# Mutating a minibinder against a DUF721 domain-containing protein

The target is a DUF721 domain-containing protein from Burkholderiales.

Target sequence: MIPLEQAVRASTVLSAITQRVAQSQQLLQLTLPLLPPTLRDQVAAGPLDDGVWCVLVNNPAASSKLRQLAPTLLQALQSSGQPVASLRIKVRQHAAG

Starting binder sequence: SELERMLKLLEDNSPESRKEFKKMIKKMFAGDPEKQRKFMEIIEKNPGDEAWELLAFELKAIMEEEAKNAQ

The two are predicted to dock like this:
């Protein structure tokens, strides 16, 4: 095992993750004010890949409501200069409920 | 490798695994306190399971990309 080399490599990967995760969480923060208060507790940030931002929801009812709001959310994100072309909505399998 | 161990801790997702993951992060960034603080903010600023799930997704994605580029 090469502890120093692996530690340097690991820190480089983790630093890249920091920036990606922070951006995904910023996308969520920008959308929260546009959501009904009861929906805000049911959504979470997922990854942003190739302009597709994945939003996680706790249940199918939240998914359906978020889908109705998606065009408004996307327009707000794009107006803020975010590199998002579309939303993907997924129901969380390990969330409560 | 350390990255594989870290991913396993994130997928286990228990309170004990989260504590061990934080300890590994603090060790990895011991020479760079600003990076350590920025990383820890991800989990501290967003309490709950969401930040941990996103970390697991991102780490797994990078490790899969590295495996693909190795061959």

All structures and outcomes here are predictions from a structural model, and none has been checked by experiment.

## Step 1: I25→Y, I42→Y, E50→Q and E58→I

With I25→Y, I42→Y, E50→Q and E58→I, the binder ranks lower than the parent sequence, here the starting design. Its Y25 and Q50 add hydrogen bonds to the target's T18 and V43 backbone, while Y42 trades target T18 for Q25. In helix 4, I58 still lies against target I17, R20 and V21 but cannot form glutamate's salt bridge with R20. That loss may contribute, though no mutation is tested alone.

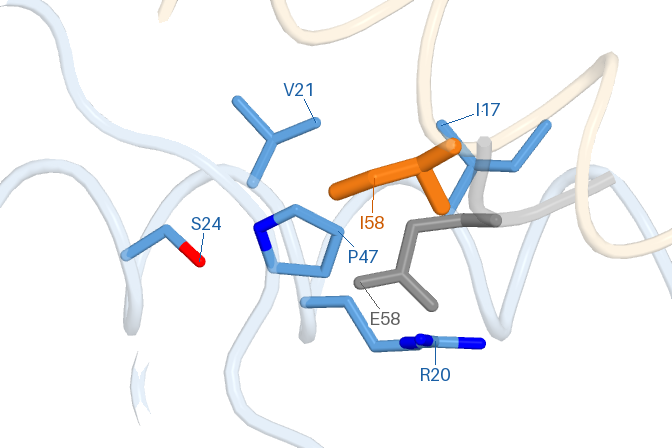
E58→I beside target I17, R20 and V21, with the old side chain gray, the new one orange and target residues blue. Here and below, any dashes link polar atoms that lie close in one sampled model; the description keeps to bonds found in a majority of the models.

## Step 2: L3→I and F29→R

L3→I in helix 1 and F29→R in helix 2 put the design far behind in the prediction. The model can no longer place it reliably. In the parent sequence, L3 rests on target A10 and V13, and F29 covers target S11 and L14. A charged arginine probably suits that largely nonpolar surface poorly.

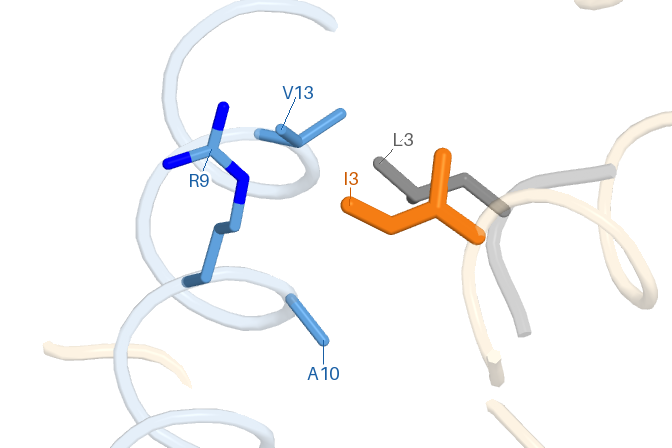
L3→I with target R9, A10 and V13.

## Step 3: E50→R and L55→S

The helix 4 pair E50→R and L55→S scores far below the parent sequence. No dependable complex emerges. Binder E50 had contacted target A44, and an arginine here might be repelled by target R92. Binder L55 only grazes the target, so serine could instead be weakening the binder's own packing.

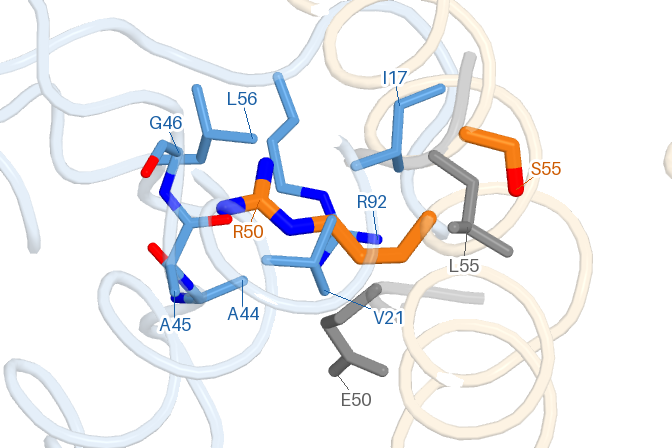
E50→R and L55→S laid onto the parent's pose, near target I17, V21, A44 and R92.

## Step 4: F39→L and I62→L

After F39→L and I62→L, predicted binding is essentially unchanged. In helix 3, position 39 moves from target L14 to S15 and T18, and in helix 4, L62 keeps target V13 but loses I17. The binder's F21 and L55 pick up target L14 and I17, which may compensate. Neither mutation is carried forward.

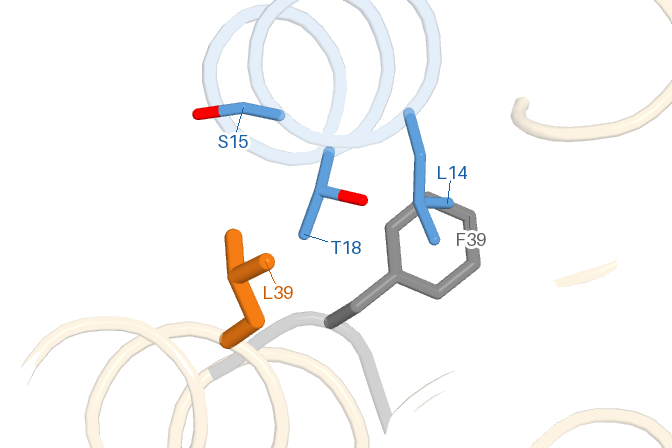
F39→L with target L14, S15 and T18.

## Step 5: S1→N and E50→L

Predicted binding is much weaker with S1→N and E50→L. The binder's placement becomes uncertain. Its S1 has no lasting target contact, so suspicion falls on position 50, beside target A44. Leucine could pack against alanine, so the old contacts do not explain the drop.

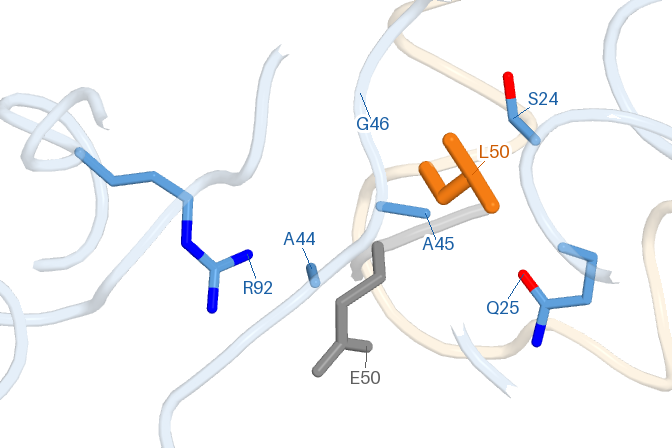
E50→L near target A44, A45 and R92.

## Step 6: E2→M, E53→D, F57→E and E58→H

Together, E2→M, E53→D, F57→E and E58→H come out far ahead in the prediction. In helix 1, M2 settles against target I2 and A10, where glutamate made little contact. In helix 4, the shorter D53 keeps the salt bridge to target R92 and adds a hydrogen bond to H94. Binder F57 only skimmed target P47 and L56, whereas E57 lies against both and pairs its charge with K90.

Binder H58 gives up the salt bridge to target R20, but its ring spans the target's helix (I17, R20, V21) and strand (G46, P47), hydrogen bonding to S24 and the A45 backbone. Binder E11 and N13 also reach target H94. The gain plausibly reflects a fuller grip on the strands and terminal loop, though credit cannot be divided. This becomes the parent sequence.

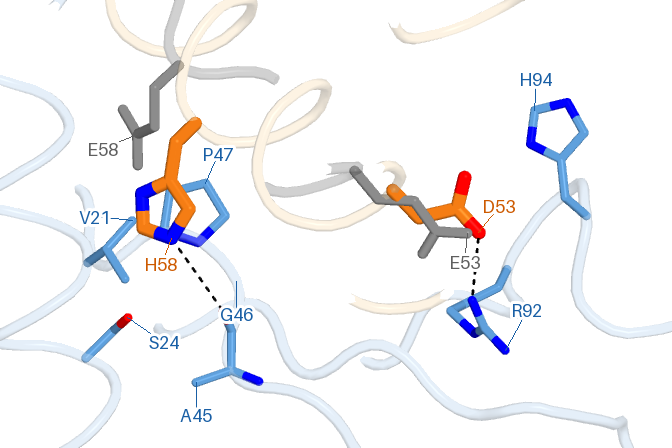
E58→H and E53→D with target V21, S24, A45, P47, R92 and H94.

## Step 7: M2→E, K35→S, H58→P and E65→F

A variant carrying M2→E, K35→S, H58→P and E65→F ranks far lower. It finds no convincing position on the target. Proline lacks a backbone NH and probably distorts helix 4, besides removing histidine's contacts. The binder also gives up M2, which lay against target A10, and E65, which paired with target R20.

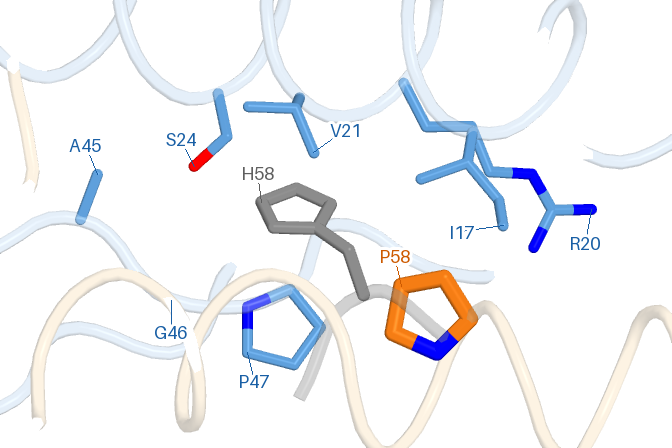
H58→P with target I17, R20, V21, A45 and P47.

## Step 8: D53→T and H58→P

D53→T with H58→P leaves predicted binding much weaker. Again the model cannot settle on a complex. Proline is a suspect here too, but neutral threonine also cannot replace aspartate's salt bridge to target R92, so either could be responsible.

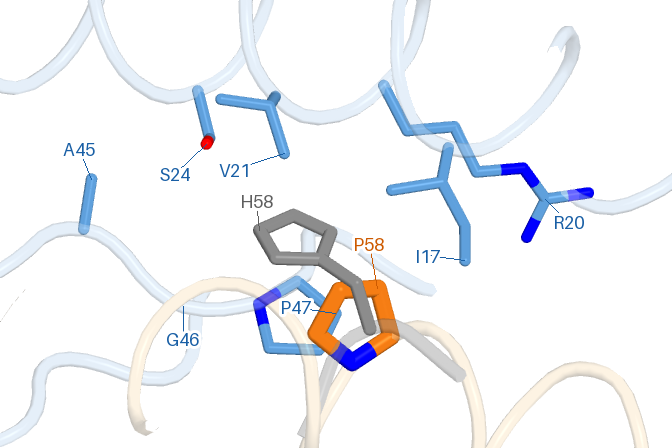
H58→P laid onto the parent's pose, near target R20, V21, A45 and P47.

## Step 9: I25→V and L54→I

With I25→V and L54→I, the design scores above the parent sequence. In helix 2, the smaller V25 draws back from target L14. In helix 4, I54 keeps leucine's contact with target V21 and adds A44. Its branched shape may fit better between the target's helix and strand, although the two mutations are not separated. Both join the parent sequence.

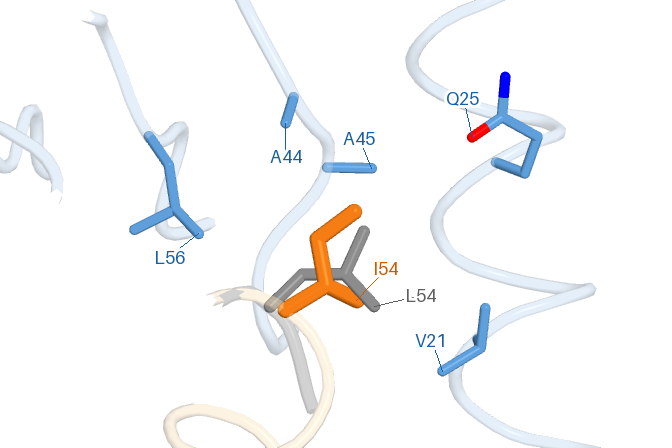
L54→I with target V21, A44 and A45.

## Step 10: M2→G, F39→W, L59→A and E66→D

The set M2→G, F39→W, L59→A and E66→D falls far behind in the prediction. Binder W39 adds hydrogen bonds to target T18 and the L14 backbone, and D66 keeps the salt bridge to target R9. However, G2 and A59 nearly let go of target A10 and I17, and binder E11 and N13 lose target H94. The new hydrogen bonds apparently cannot offset these losses.

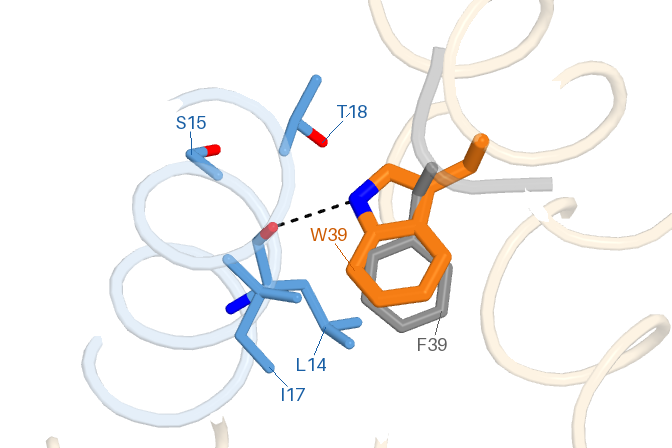
F39→W with target L14, I17 and T18.

## Step 11: K35→I and L59→P

K35→I and L59→P give a much lower rank. The resulting complex is too uncertain to read. Binder K35 only brushes target S15, whereas L59 sits against target I17. A proline at 59 probably both removes that nonpolar contact and disrupts helix 4.

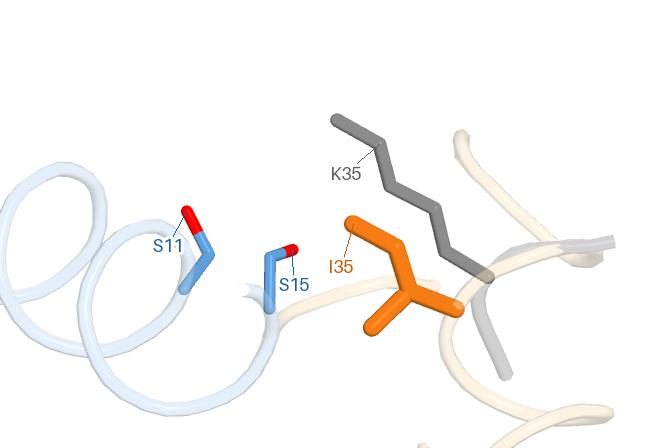
K35→I laid onto the parent's pose, near target S11 and S15.

## Step 12: L3→Y and D49→N

Predicted binding is weaker with the binder mutations L3→Y and D49→N. At the start of helix 4, N49 gains hydrogen bonds to target R92 and the H94 backbone. But where L3 touched target R9, A10 and V13, Y3 reaches only V13. Binder I62 also loses V13, and E66 its salt bridge to R9, suggesting that the bulky ring unsettles this end of the interface.

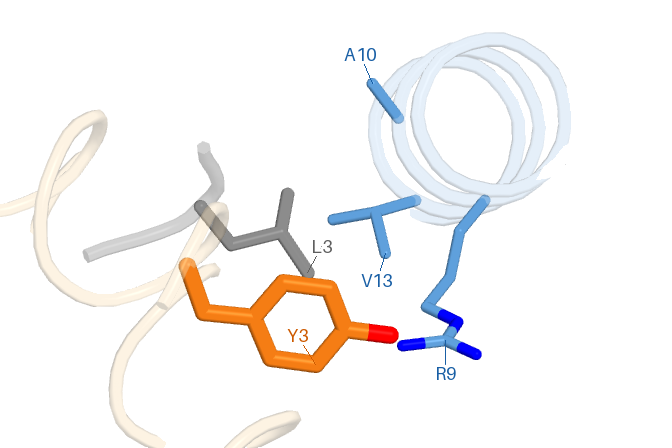
L3→Y with target R9, A10 and V13.

## Step 13: E11→A, D53→Y, E65→Y and E66→R

Combining E11→A, D53→Y, E65→Y and E66→R scores far below the parent sequence. Binder Y53 hydrogen bonds to the target's Q93 backbone but loses the salt bridge to R92, and A11 no longer contacts target H94. Binder Y65 drops the pairing with target R20, while R66 puts a positive charge beside target R9. Poorer charge matching is the likely cost.

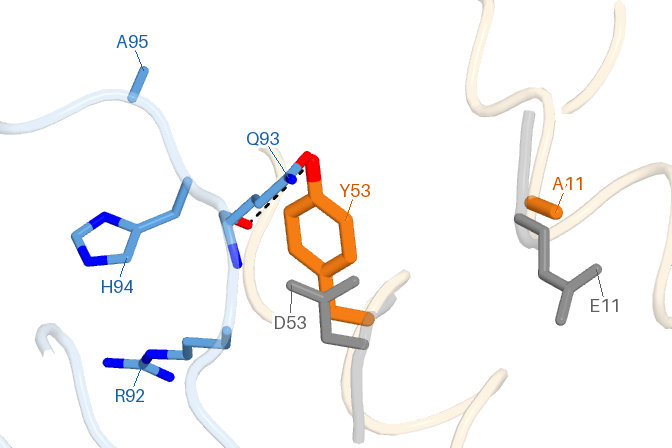
D53→Y and E11→A with target R92, Q93 and H94.

## Step 14: M2→Q, E11→R, F39→Y and L55→M

M2→Q, E11→R, F39→Y and L55→M rank well below the parent sequence. No trustworthy arrangement is found. Positions 2 and 39 become more polar where they had met target A10, L14 and I17, and position 11 reverses its charge beside target H94. Any of these might contribute.

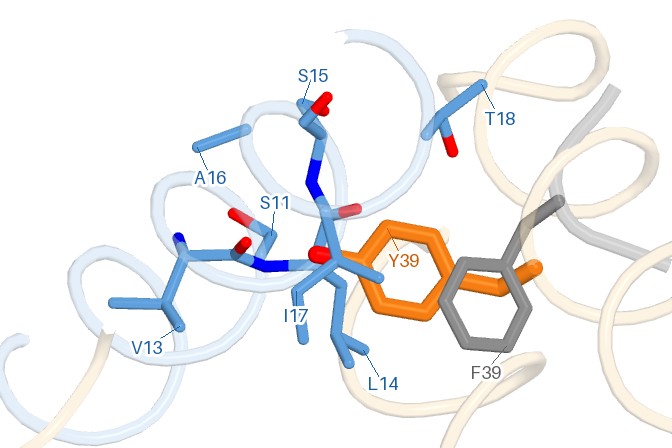
F39→Y laid onto the parent's pose, near target L14, I17 and T18.

## Step 15: E11→D, M28→W, K35→R and H58→L

With E11→D, M28→W, K35→R and H58→L, predicted binding is far weaker. The model is unsure where the binder sits. Its M28 had fitted against target A7, A10, S11 and L14, where tryptophan may be too large. Leucine at 58 cannot make histidine's side-chain hydrogen bond to the target's A45 backbone.

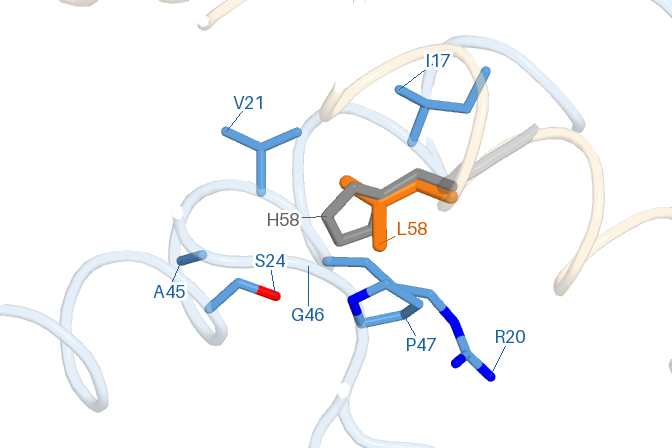
H58→L with target I17, V21, A45 and P47.

## Step 16: M28→Q, F39→I, I54→M and H58→Q

M28→Q, F39→I, I54→M and H58→Q come out far behind in the prediction. The binder shifts on the target. Its Q28 forms hydrogen bonds but loses target A10, I39 leaves target L14 and I17, and M54 trades target A44 for S24, G46 and P47. Binder Q58 retains only target I17, hinting that polarity alone cannot replace histidine's ring.

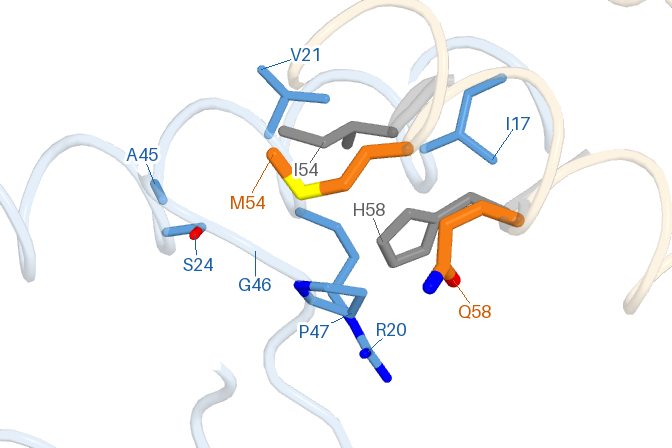
H58→Q and I54→M, with the old binder laid onto the new pose, near target I17, V21, A45 and P47.

## The resulting design

The best design comes from step 9 and carries E2→M, I25→V, E53→D, L54→I, F57→E and E58→H. It ranks far higher than the start, and the model is confident of its interface.

Final binder sequence: SMLERMLKLLEDNSPESRKEFKKMVKKMFAGDPEKQRKFMEIIEKNPGDEAWDILAEHLKAIMEEEAKNAQ

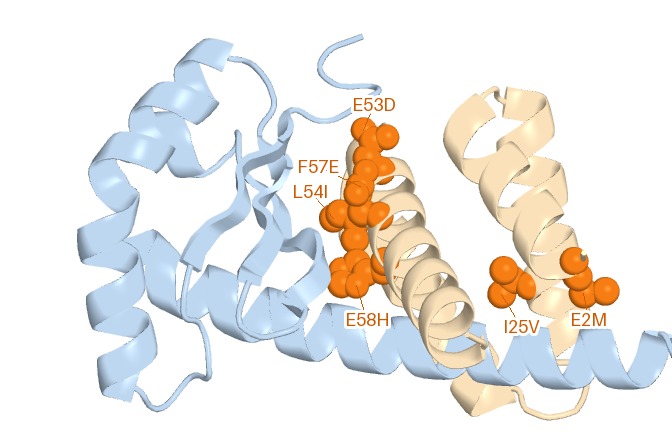
The final complex, with the target pale blue, the binder pale orange and side chains that differ from the start as orange spheres.

## What this target wants from a binder

The predictions favor nonpolar cover along the target's helix from A10 to V21, supplied by binder M2, L3, M6, M28, F29, F39, I42, L59 and I62. Where that helix meets the strand at A44 to P47, they favor a branched isoleucine at binder position 54 and a histidine at 58, which both packs and hydrogen bonds.

Around this core, they favor acidic binder residues facing the target's basic ones: D53 with R92, E57 with K90, E65 with R20 and E66 with R9. Binder E11, N13 and D53 also hold target H94.

They disfavor proline in helix 4, positive charge facing the target's arginines, and bulky rings at binder positions 3 and 28. Extra hydrogen bonds do not rescue variants that lose packing or salt bridges. Since every mutation is tested alongside others, these preferences remain inferences.